The starting design was an antibody Fv modelled against aspartate kinase from Alphaproteobacteria, possibly a single domain of the enzyme. It sat mainly on a target loop and the strand that follows. The structures and binding effects described here are all computed predictions, and none was measured.

Target sequence: MPHAINLRAVPGVFSVARLSPDATLPAWFDGPGFSAMVRSDDELTLVCLQDRVPTTVEVEPNWRCLRSLGPIPFNATGILQSLIQPISEQGIGVFVLCTFDGEHILVPEKDWDKAAVSLQEAGHVFVS

Starting design: VH: QVQLQESGPGLVKPSETLSLTCTVSGFTSKHFVIHWVRQAPGKGLEWLGVIFSNGTIKYNTPFTSRLTISVDTSKNQFSLKLSSVTAADTAVYYCARVEDGLLLHWGQGTLVTVSS VL: EIVLTQSPDFQSVTPKEKVTITCRASQSVGNELHWYQQKPDQSPKLLIKHASESLSGIPSRFSGSGSGTDFTLTINSLEAEDAATYYCQQDLIYPVTFGQGTKLEIK

Predicted structure:
Amino acid sequence: MPHAINLRAVPGVFSVARLSPDATLPAWFDGPGFSAMVRSDDELTLVCLQDRVPTTVEVEPNWRCLRSLGPIPFNATGILQSLIQPISEQGIGVFVLCTFDGEHILVPEKDWDKAAVSLQEAGHVFVS
Amino acid sequence: QVQLQESGPGLVKPSETLSLTCTVSGFTSKHFVIHWVRQAPGKGLEWLGVIFSNGTIKYNTPFTSRLTISVDTSKNQFSLKLSSVTAADTAVYYCARVEDGLLLHWGQGTLVTVSS
Amino acid sequence: EIVLTQSPDFQSVTPKEKVTITCRASQSVGNELHWYQQKPDQSPKLLIKHASESLSGIPSRFSGSGSGTDFTLTINSLEAEDAATYYCQQDLIYPVTFGQGTKLEIK
């Protein structure tokens, strides 16, 4: 494989929440830990630790998160593919957030062990 | 525009199963959160459970052994079944659809009486 | 389980008076506390979300305040149509819970 990426498990369980595109940013979104907000014409998506999200919010729950350890140049090719392809070959869906310093990949909690093994078999390394 | 309509038998005998349907119209989305709430005559509101579009279901603890919530997404039709009913299960039953984390859209409710 | 305790349980009030209803949570709910109005033979109607935010179309005489464990619904200059039962509700922690209700009647 052209890339061997160092990975770290991000602590906690995450939800991917959906609000209307014109919703104001809710106060429960503020807090520690990994979070992401994406607003488009069609939706407001919020990712954060599951325990912060009210029980009535429309969510895809029960995600674990891994991140790539950078830096990864913006012009590097195949980085994201090398991470998601081993997982996809196992029939596991993911939610991916690409940031300035790298990737955060959400994997269903129920599939975490299988995804981690698949990444290791593909040559990636979970550092501790 | 979102409308919810509960329907059910009205009268159920003790020890039998109460079955209700909630039909959602006026706005349809593959993204839904539907709650069930009941209200005994002259009493307050009691949360029963919730179903999410991804198939996740949560029940209020006293009902976990008796309550089943389900959905037929092709019909936008939600079902509630409560087994082994007693007179204490007499109530108006509501379904409610969430919008932006809020129980915003409520059905008109349907009264179910448990009586022999 | 988060218990929501409302006060008073019942109040008979004169039109145009100011009415205050309180809701106390057994543990903090942040601002995830909502207020509903329920008129006889009707379903609940959401009035105030997130402790203090009025929904569109709700008369300005209704306002909410508080955070954490202590919340207040205020009706400034009560009108006859406001005769109803009022509930607070939290959704931060399963199970979703409601207060026991406050019934307002017009003298």
């Amino acid at each position: 494989m052209p890339h061997a990426i160092n990975l770290r498990a991000v602590p906690g369980v995450f939800s991917v929440a959906r609000l209307s595109p014109d919703a104001t940013l809710p106060a429960w979104f503020d807090g520690p830990g990994f979070s992401a907000m994406v607003r488009s014409d069609d939706e407001l998506t919020l990712v954060c630790l599951q325990d912060r999200v009210p029980t009535t919010v429309e969510v895809e729950p029960n995600w674990r998160c891994l991140r790539s350890l950078g830096p990864i140049p913006f012009n590097a090719t195949g980085i994201l593919q090398s991470l998601i392809q081993p997982i996809s070959e196992q029939g596991i869906g993911v939610f991916v957030l690409c940031t300035f310093d790298g990737e955060h990949i959400l994997v269903p909690e129920k599939d975490w062990d299988k995804a981690a093994v698949s990444l290791q078999e593909a040559g990636h390394v979970f550092v501790s | 525009q979102v409308q919810l309509q509960e329907s059910g038998p009205g009268l159920v005998k003790p020890s039998e199963t109460l079955s209700l349907t909630c039909t959602v119209s006026g706005f349809t989305s593959k993204h839904f959160v539907i709650h069930w709430v009941r209200q005994a005559p002259g009493k307050g509101l009691e949360w029963l459970g919730v179903i999410f579009s991804n198939g996740t279901i949560k029940y209020n603890t006293p009902f976990t052994s008796r309550l089943t919530i389900s959905v037929d997404t092709s019909k936008n039709q939600f079902s509630l079944k409560l087994s082994s009913v007693t007179a204490a299960d007499t109530a108006v039953y509501y379904c409610a659809r969430v919008e932006d984390g809020l129980l915003l859209h409520w059905g008109q409710g349907t009264l179910v009486t448990v009586s022999s | 389980e988060i218990v929501l305790t409302q006060s008073p349980d019942f109040q008979s009030v004169t039109p145009k008076e100011k009415v205050t209803i309180t809701c106390r949570a057994s543990q903090s709910v942040g601002n995830e506390l909502h207020w509903y109005q329920q008129k006889p033979d009707q379903s609940p109607k959401l009035l105030i979300k997130h402790a203090s935010e009025s929904l569109s179309g709700i008369p300005s005489r209704f306002s909410g305040s508080g955070s954490g464990t202590d919340f207040t619904l205020t009706i400034n200059s009560l009108e006859a149509e406001d005769a109803a039962t009022y509930y607070c509700q939290q959704d931060l922690i399963y199970p979703v819970t409601f207060g026991q209700g406050t019934k307002l009647e017009i003298k």

Numbering runs sequentially along each chain, without an antibody scheme. Light Glu32, Asp91 and Tyr94, with heavy Val98 and Gly101, surrounded the target's Pro54–Thr56 stretch. The first two heavy-chain binding loops covered target Glu58–Glu60 and reached Arg18, while heavy Asp100 met target Leu19 and Ser20. Each candidate was built on and compared with the baseline, meaning the best design up to that point.

## Candidate 1: heavy G101E + light L92Q

Heavy G101E + light L92Q scored above the starting design and became the baseline. In CDR-H3, Glu101 kept glycine's backbone hydrogen bond to target Thr56, while its side chain bonded to target Trp28 and rested against Leu19 and Val57. In CDR-L3, Leu92 had only grazed target Pro54 and Thr55, whereas the amide of Gln92 bonded to the backbone of target Asp51. Either mutation could have supplied the gain.

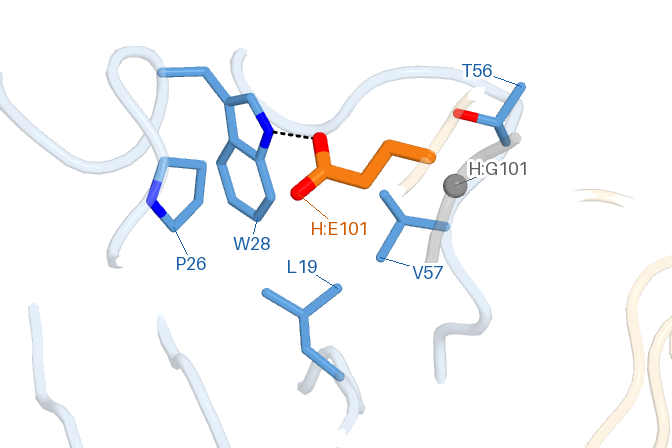
Heavy G101E, with the old residue gray, the new one orange, and target Leu19, Trp28, Thr56 and Val57 blue. These views use one predicted model apiece and draw its polar contacts as dashes; a bond that most other predictions lack is treated as absent in the text.

## Candidate 2: heavy H31Y + light Y94N

Computed binding went down with heavy H31Y + light Y94N. Heavy Tyr31 still lay against target Arg18 but lacked histidine's hydrogen bond to it. Likewise, the shorter light Asn94 touched target Thr55 without tyrosine's bond to its backbone. Staying in contact apparently did not make up for the lost polar interactions.

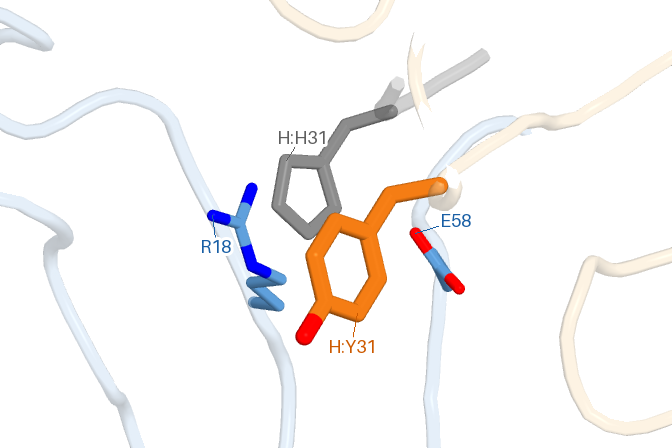
Heavy H31Y beside target Arg18 and Glu58.

## Candidate 3: light E32W

Light E32W was predicted to be severely damaging. Glu32, in CDR-L1, had rested on target Pro54, and with tryptophan there the complex could not be modelled reliably. The bulky ring may have lacked room beside the target loop.

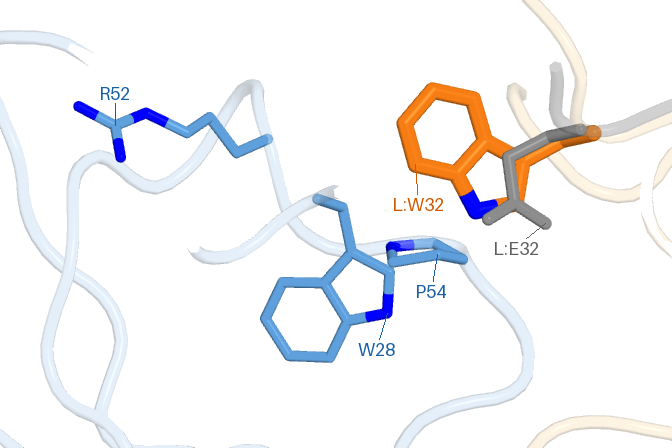
Light E32W near target Trp28, Arg52 and Pro54.

## Candidate 4: heavy V33N

Predicted affinity was higher with heavy V33N, which joined the baseline. Valine at this CDR-H1 position had only brushed target Thr56, while asparagine hydrogen-bonded to its backbone. Heavy Phe52 and light Asp91 also gained contacts with that threonine. A small amide probably suited the spot because it could satisfy a backbone group that valine could not.

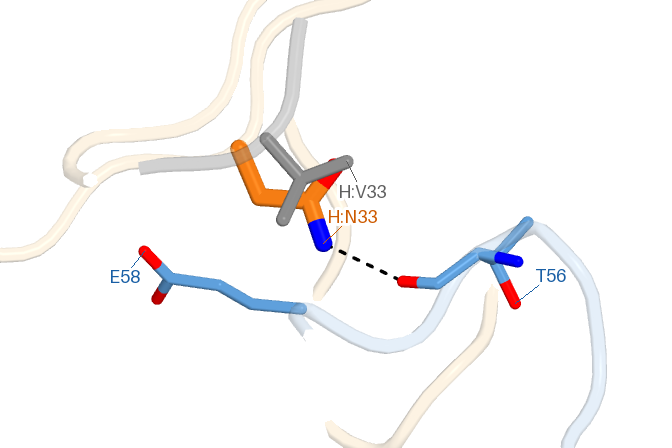
Heavy V33N with target Thr56 and Glu58.

## Candidate 5: heavy N54D

Heavy N54D scored far below the baseline. In CDR-H2, Asn54 had hydrogen-bonded along target Glu58, Val59 and Glu60, but the variant had no dependable placement. Aspartate trades the amide's hydrogen-bond donor for a negative charge, which the nearby target glutamates would likely repel.

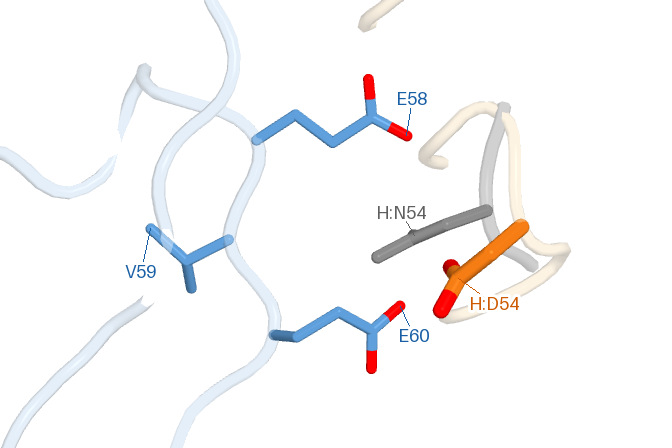
Heavy N54D laid onto the baseline pose, beside target Glu58, Val59 and Glu60.

## Candidate 6: heavy F52T + S53N

With heavy F52T + S53N, computed binding went down sharply. Heavy Phe52 had spread across target Thr56, Val57 and Glu58, and its neighbour Ser53 had bonded to that glutamate. No trustworthy complex emerged. Losing the broad aromatic surface was a plausible cause, though the larger residue at heavy position 53 may also have mattered.

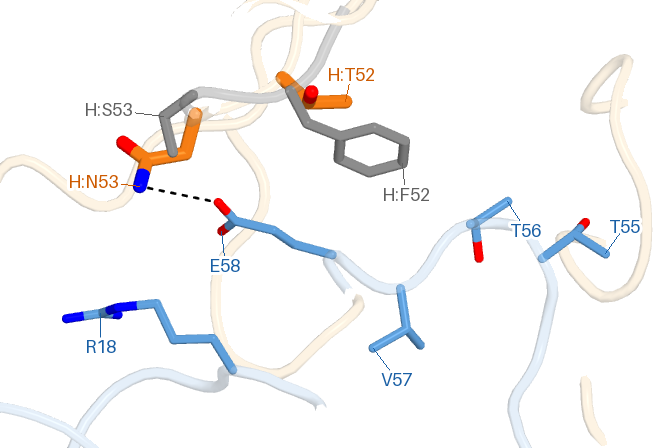
Heavy F52T + S53N near target Arg18 and Thr55–Glu58.

## Candidate 7: heavy D100V + light Q92H

Predicted affinity was much lower for heavy D100V + light Q92H. In this baseline, heavy Asp100 only skimmed target Ala23, while light Gln92 bonded to the backbone of target Asp51. The variant's position was uncertain, and these modest contacts did not explain so large a drop.

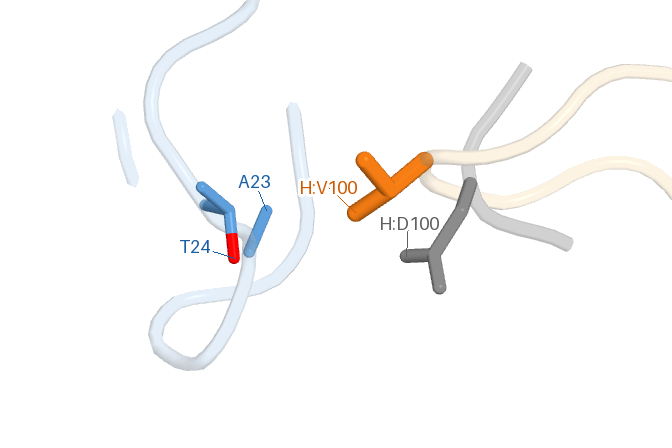
Heavy D100V beside target Ala23 and Thr24.

## Candidate 8: light D91K + Y94T

Light D91K + Y94T scored below the baseline. Light Asp91 had hydrogen-bonded to target Thr55 and Thr56, whereas Lys91 engaged only the latter. Light Thr94 replaced tyrosine's bond to the target Thr55 backbone with other bonds to that residue, but heavy Asn33 and Glu101 lost their hydrogen bonds. The rearrangement around the target threonines seemed to cost more than it returned.

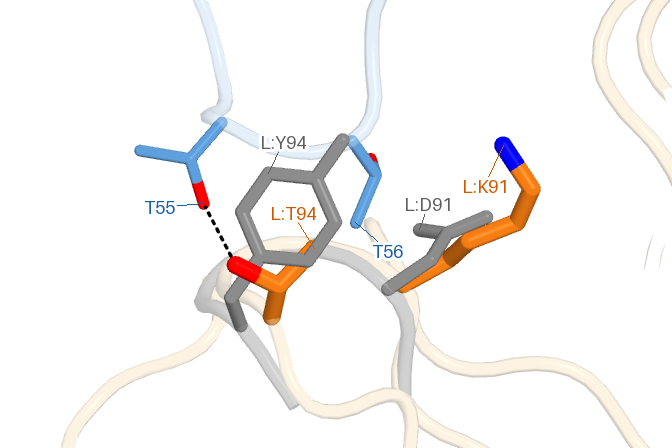
Light D91K + Y94T at target Thr55 and Thr56, with the old binder laid onto the new pose.

## Candidate 9: light D91E + Y94R

At the same positions, light D91E + Y94R was predicted to be highly damaging. The original pair had gripped target Thr55 and Thr56, and the new pair gave no credible bound arrangement. Long, charged side chains may have fitted poorly so close to the target backbone.

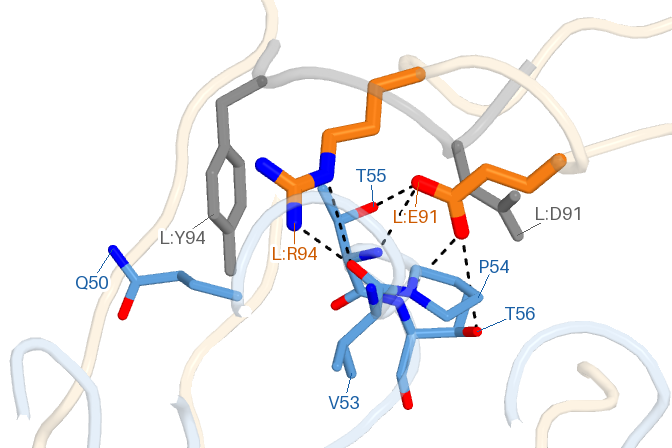
Light D91E + Y94R near target Gln50 and Val53–Thr56.

## Candidate 10: heavy N54D + V98L

Computed binding fell steeply with heavy N54D + V98L. The mutations removed the amide facing target Glu58–Glu60 and enlarged a CDR-H3 residue that had rested on target Thr56. The antibody could not be placed with confidence. Since N54D alone had done the same, this said little about leucine.

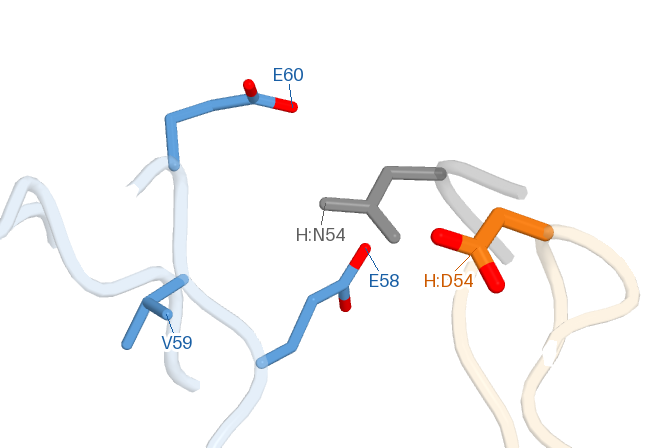
Heavy N54D with target Glu58, Val59 and Glu60.

## Candidate 11: heavy S53K

Heavy S53K gave far lower predicted affinity. Serine had hydrogen-bonded to target Glu58, and although lysine could in principle pair with that acid, no reliable complex was found. Its length, or its positive charge near target Arg18, may have been the obstacle.

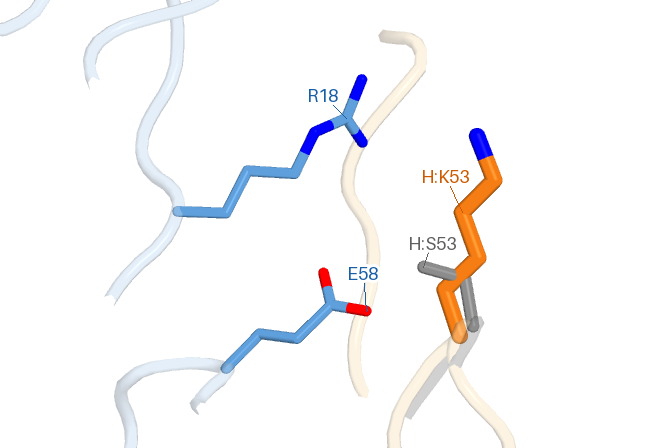
Heavy S53K near target Arg18 and Glu58.

## Candidate 12: heavy E101G + light G30R

Heavy E101G + light G30R was predicted to be advantageous, and both mutations were carried forward. Restoring heavy Gly101 gave up contacts with target Trp28 and Val57 but preserved the backbone bond to Thr56. Next door, heavy Asp100 regained its hold on target Leu19 and Ser20. In CDR-L1, Arg30 lightly touched target Trp28 and Arg52, where glycine had made no steady contact. Flexibility at heavy position 101 may have let Asp100 settle, but neither mutation was tested alone.

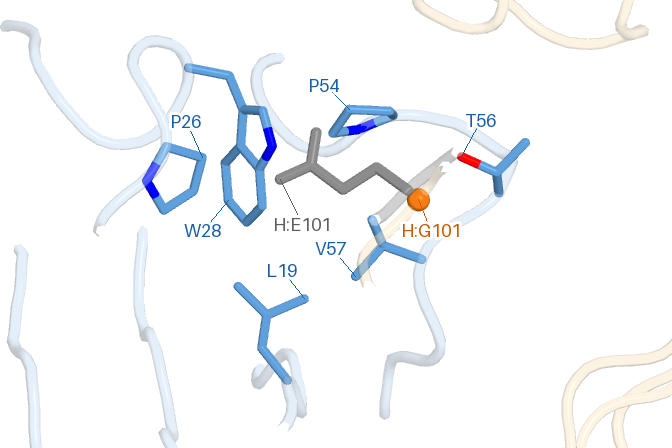
Heavy E101G among target Leu19, Trp28, Thr56 and Val57.

## Candidate 13: heavy D100F

Heavy D100F scored far below the new baseline. Aspartate had nestled against target Leu19 and bonded to the backbone and side chain of Ser20. Phenylalanine lay against target Asp22 and Ala23 instead. Its ring could not replace those hydrogen bonds, which probably explained the loss.

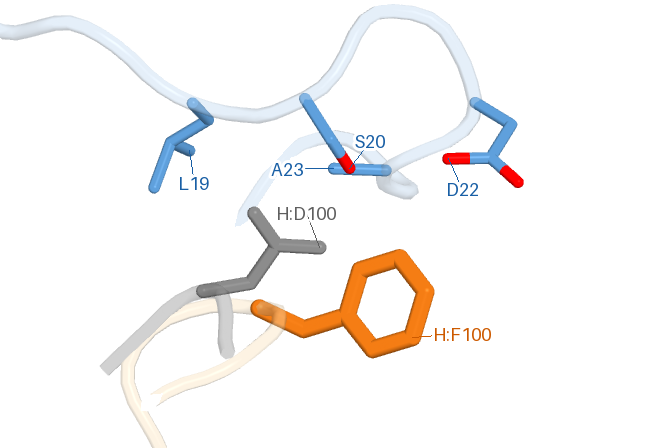
Heavy D100F with target Leu19, Ser20, Asp22 and Ala23.

## Candidate 14: heavy S53R + N54R

Predicted affinity was much lower with heavy S53R + N54R. The arginines formed salt bridges with target Glu58 and Glu60, where serine and asparagine had made hydrogen bonds. However, heavy Arg53 approached the like-charged target Arg18, the bond to target Val59's backbone vanished, and heavy His31 and Asn33 lost their hydrogen bonds. Repulsion and bulk likely outweighed the new charge pairs.

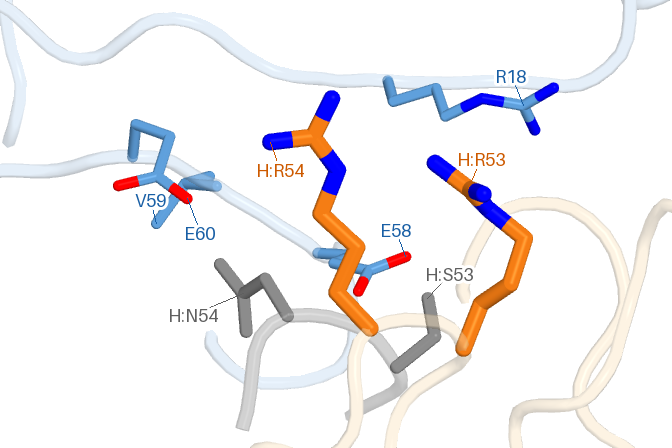
Heavy S53R + N54R beside target Arg18 and Glu58–Glu60.

## Candidate 15: heavy N54T + light Y94L

Heavy N54T + light Y94L sent computed binding far down. Heavy Asn54 had bonded along target Glu58–Glu60, and light Tyr94 had covered target Thr55. The variant had no convincing binding mode, and the loss of the amide, the aromatic ring or both could have been responsible.

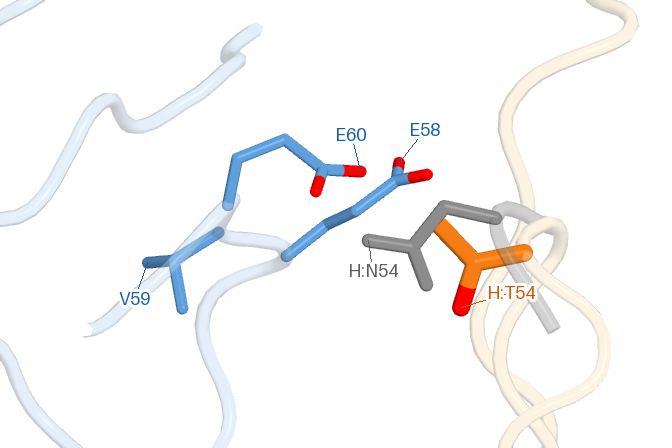
Heavy N54T near target Glu58, Val59 and Glu60.

## What the predictions favored

Candidate 12 was the best overall, carrying heavy V33N with light G30R + L92Q. It scored far above the start, with moderate confidence in its modelled interface.

Final design: VH: QVQLQESGPGLVKPSETLSLTCTVSGFTSKHFNIHWVRQAPGKGLEWLGVIFSNGTIKYNTPFTSRLTISVDTSKNQFSLKLSSVTAADTAVYYCARVEDGLLLHWGQGTLVTVSS VL: EIVLTQSPDFQSVTPKEKVTITCRASQSVRNELHWYQQKPDQSPKLLIKHASESLSGIPSRFSGSGSGTDFTLTINSLEAEDAATYYCQQDQIYPVTFGQGTKLEIK

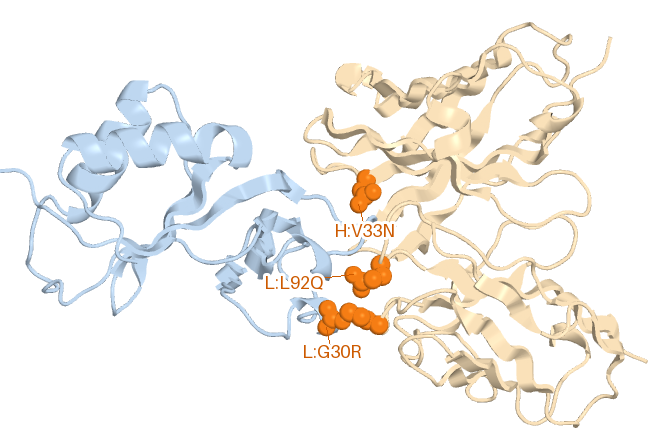
The final complex, with the target pale blue, the binder pale orange and side chains that differ from the start as orange spheres.

Around target Pro54–Thr56, the predictions favored compact hydrogen-bonding residues at heavy Asn33 and light Asp91, flanked by aromatic heavy Phe52 and light Tyr94. Along target Glu58–Glu60, they favored small, neutral polar side chains at heavy Ser53 and Asn54. At the edges, heavy Asp100 supplied an acceptor for target Ser20, while heavy His31 and light Gln92 added hydrogen bonds whose individual worth was not isolated.

The predictions argued against bulky rings at light 32 or heavy 100, an acid at heavy 54, and long positive side chains at heavy 53, near target Arg18. Overall, they favored short polar side chains that fit the target's backbone over added bulk or simple charge matching.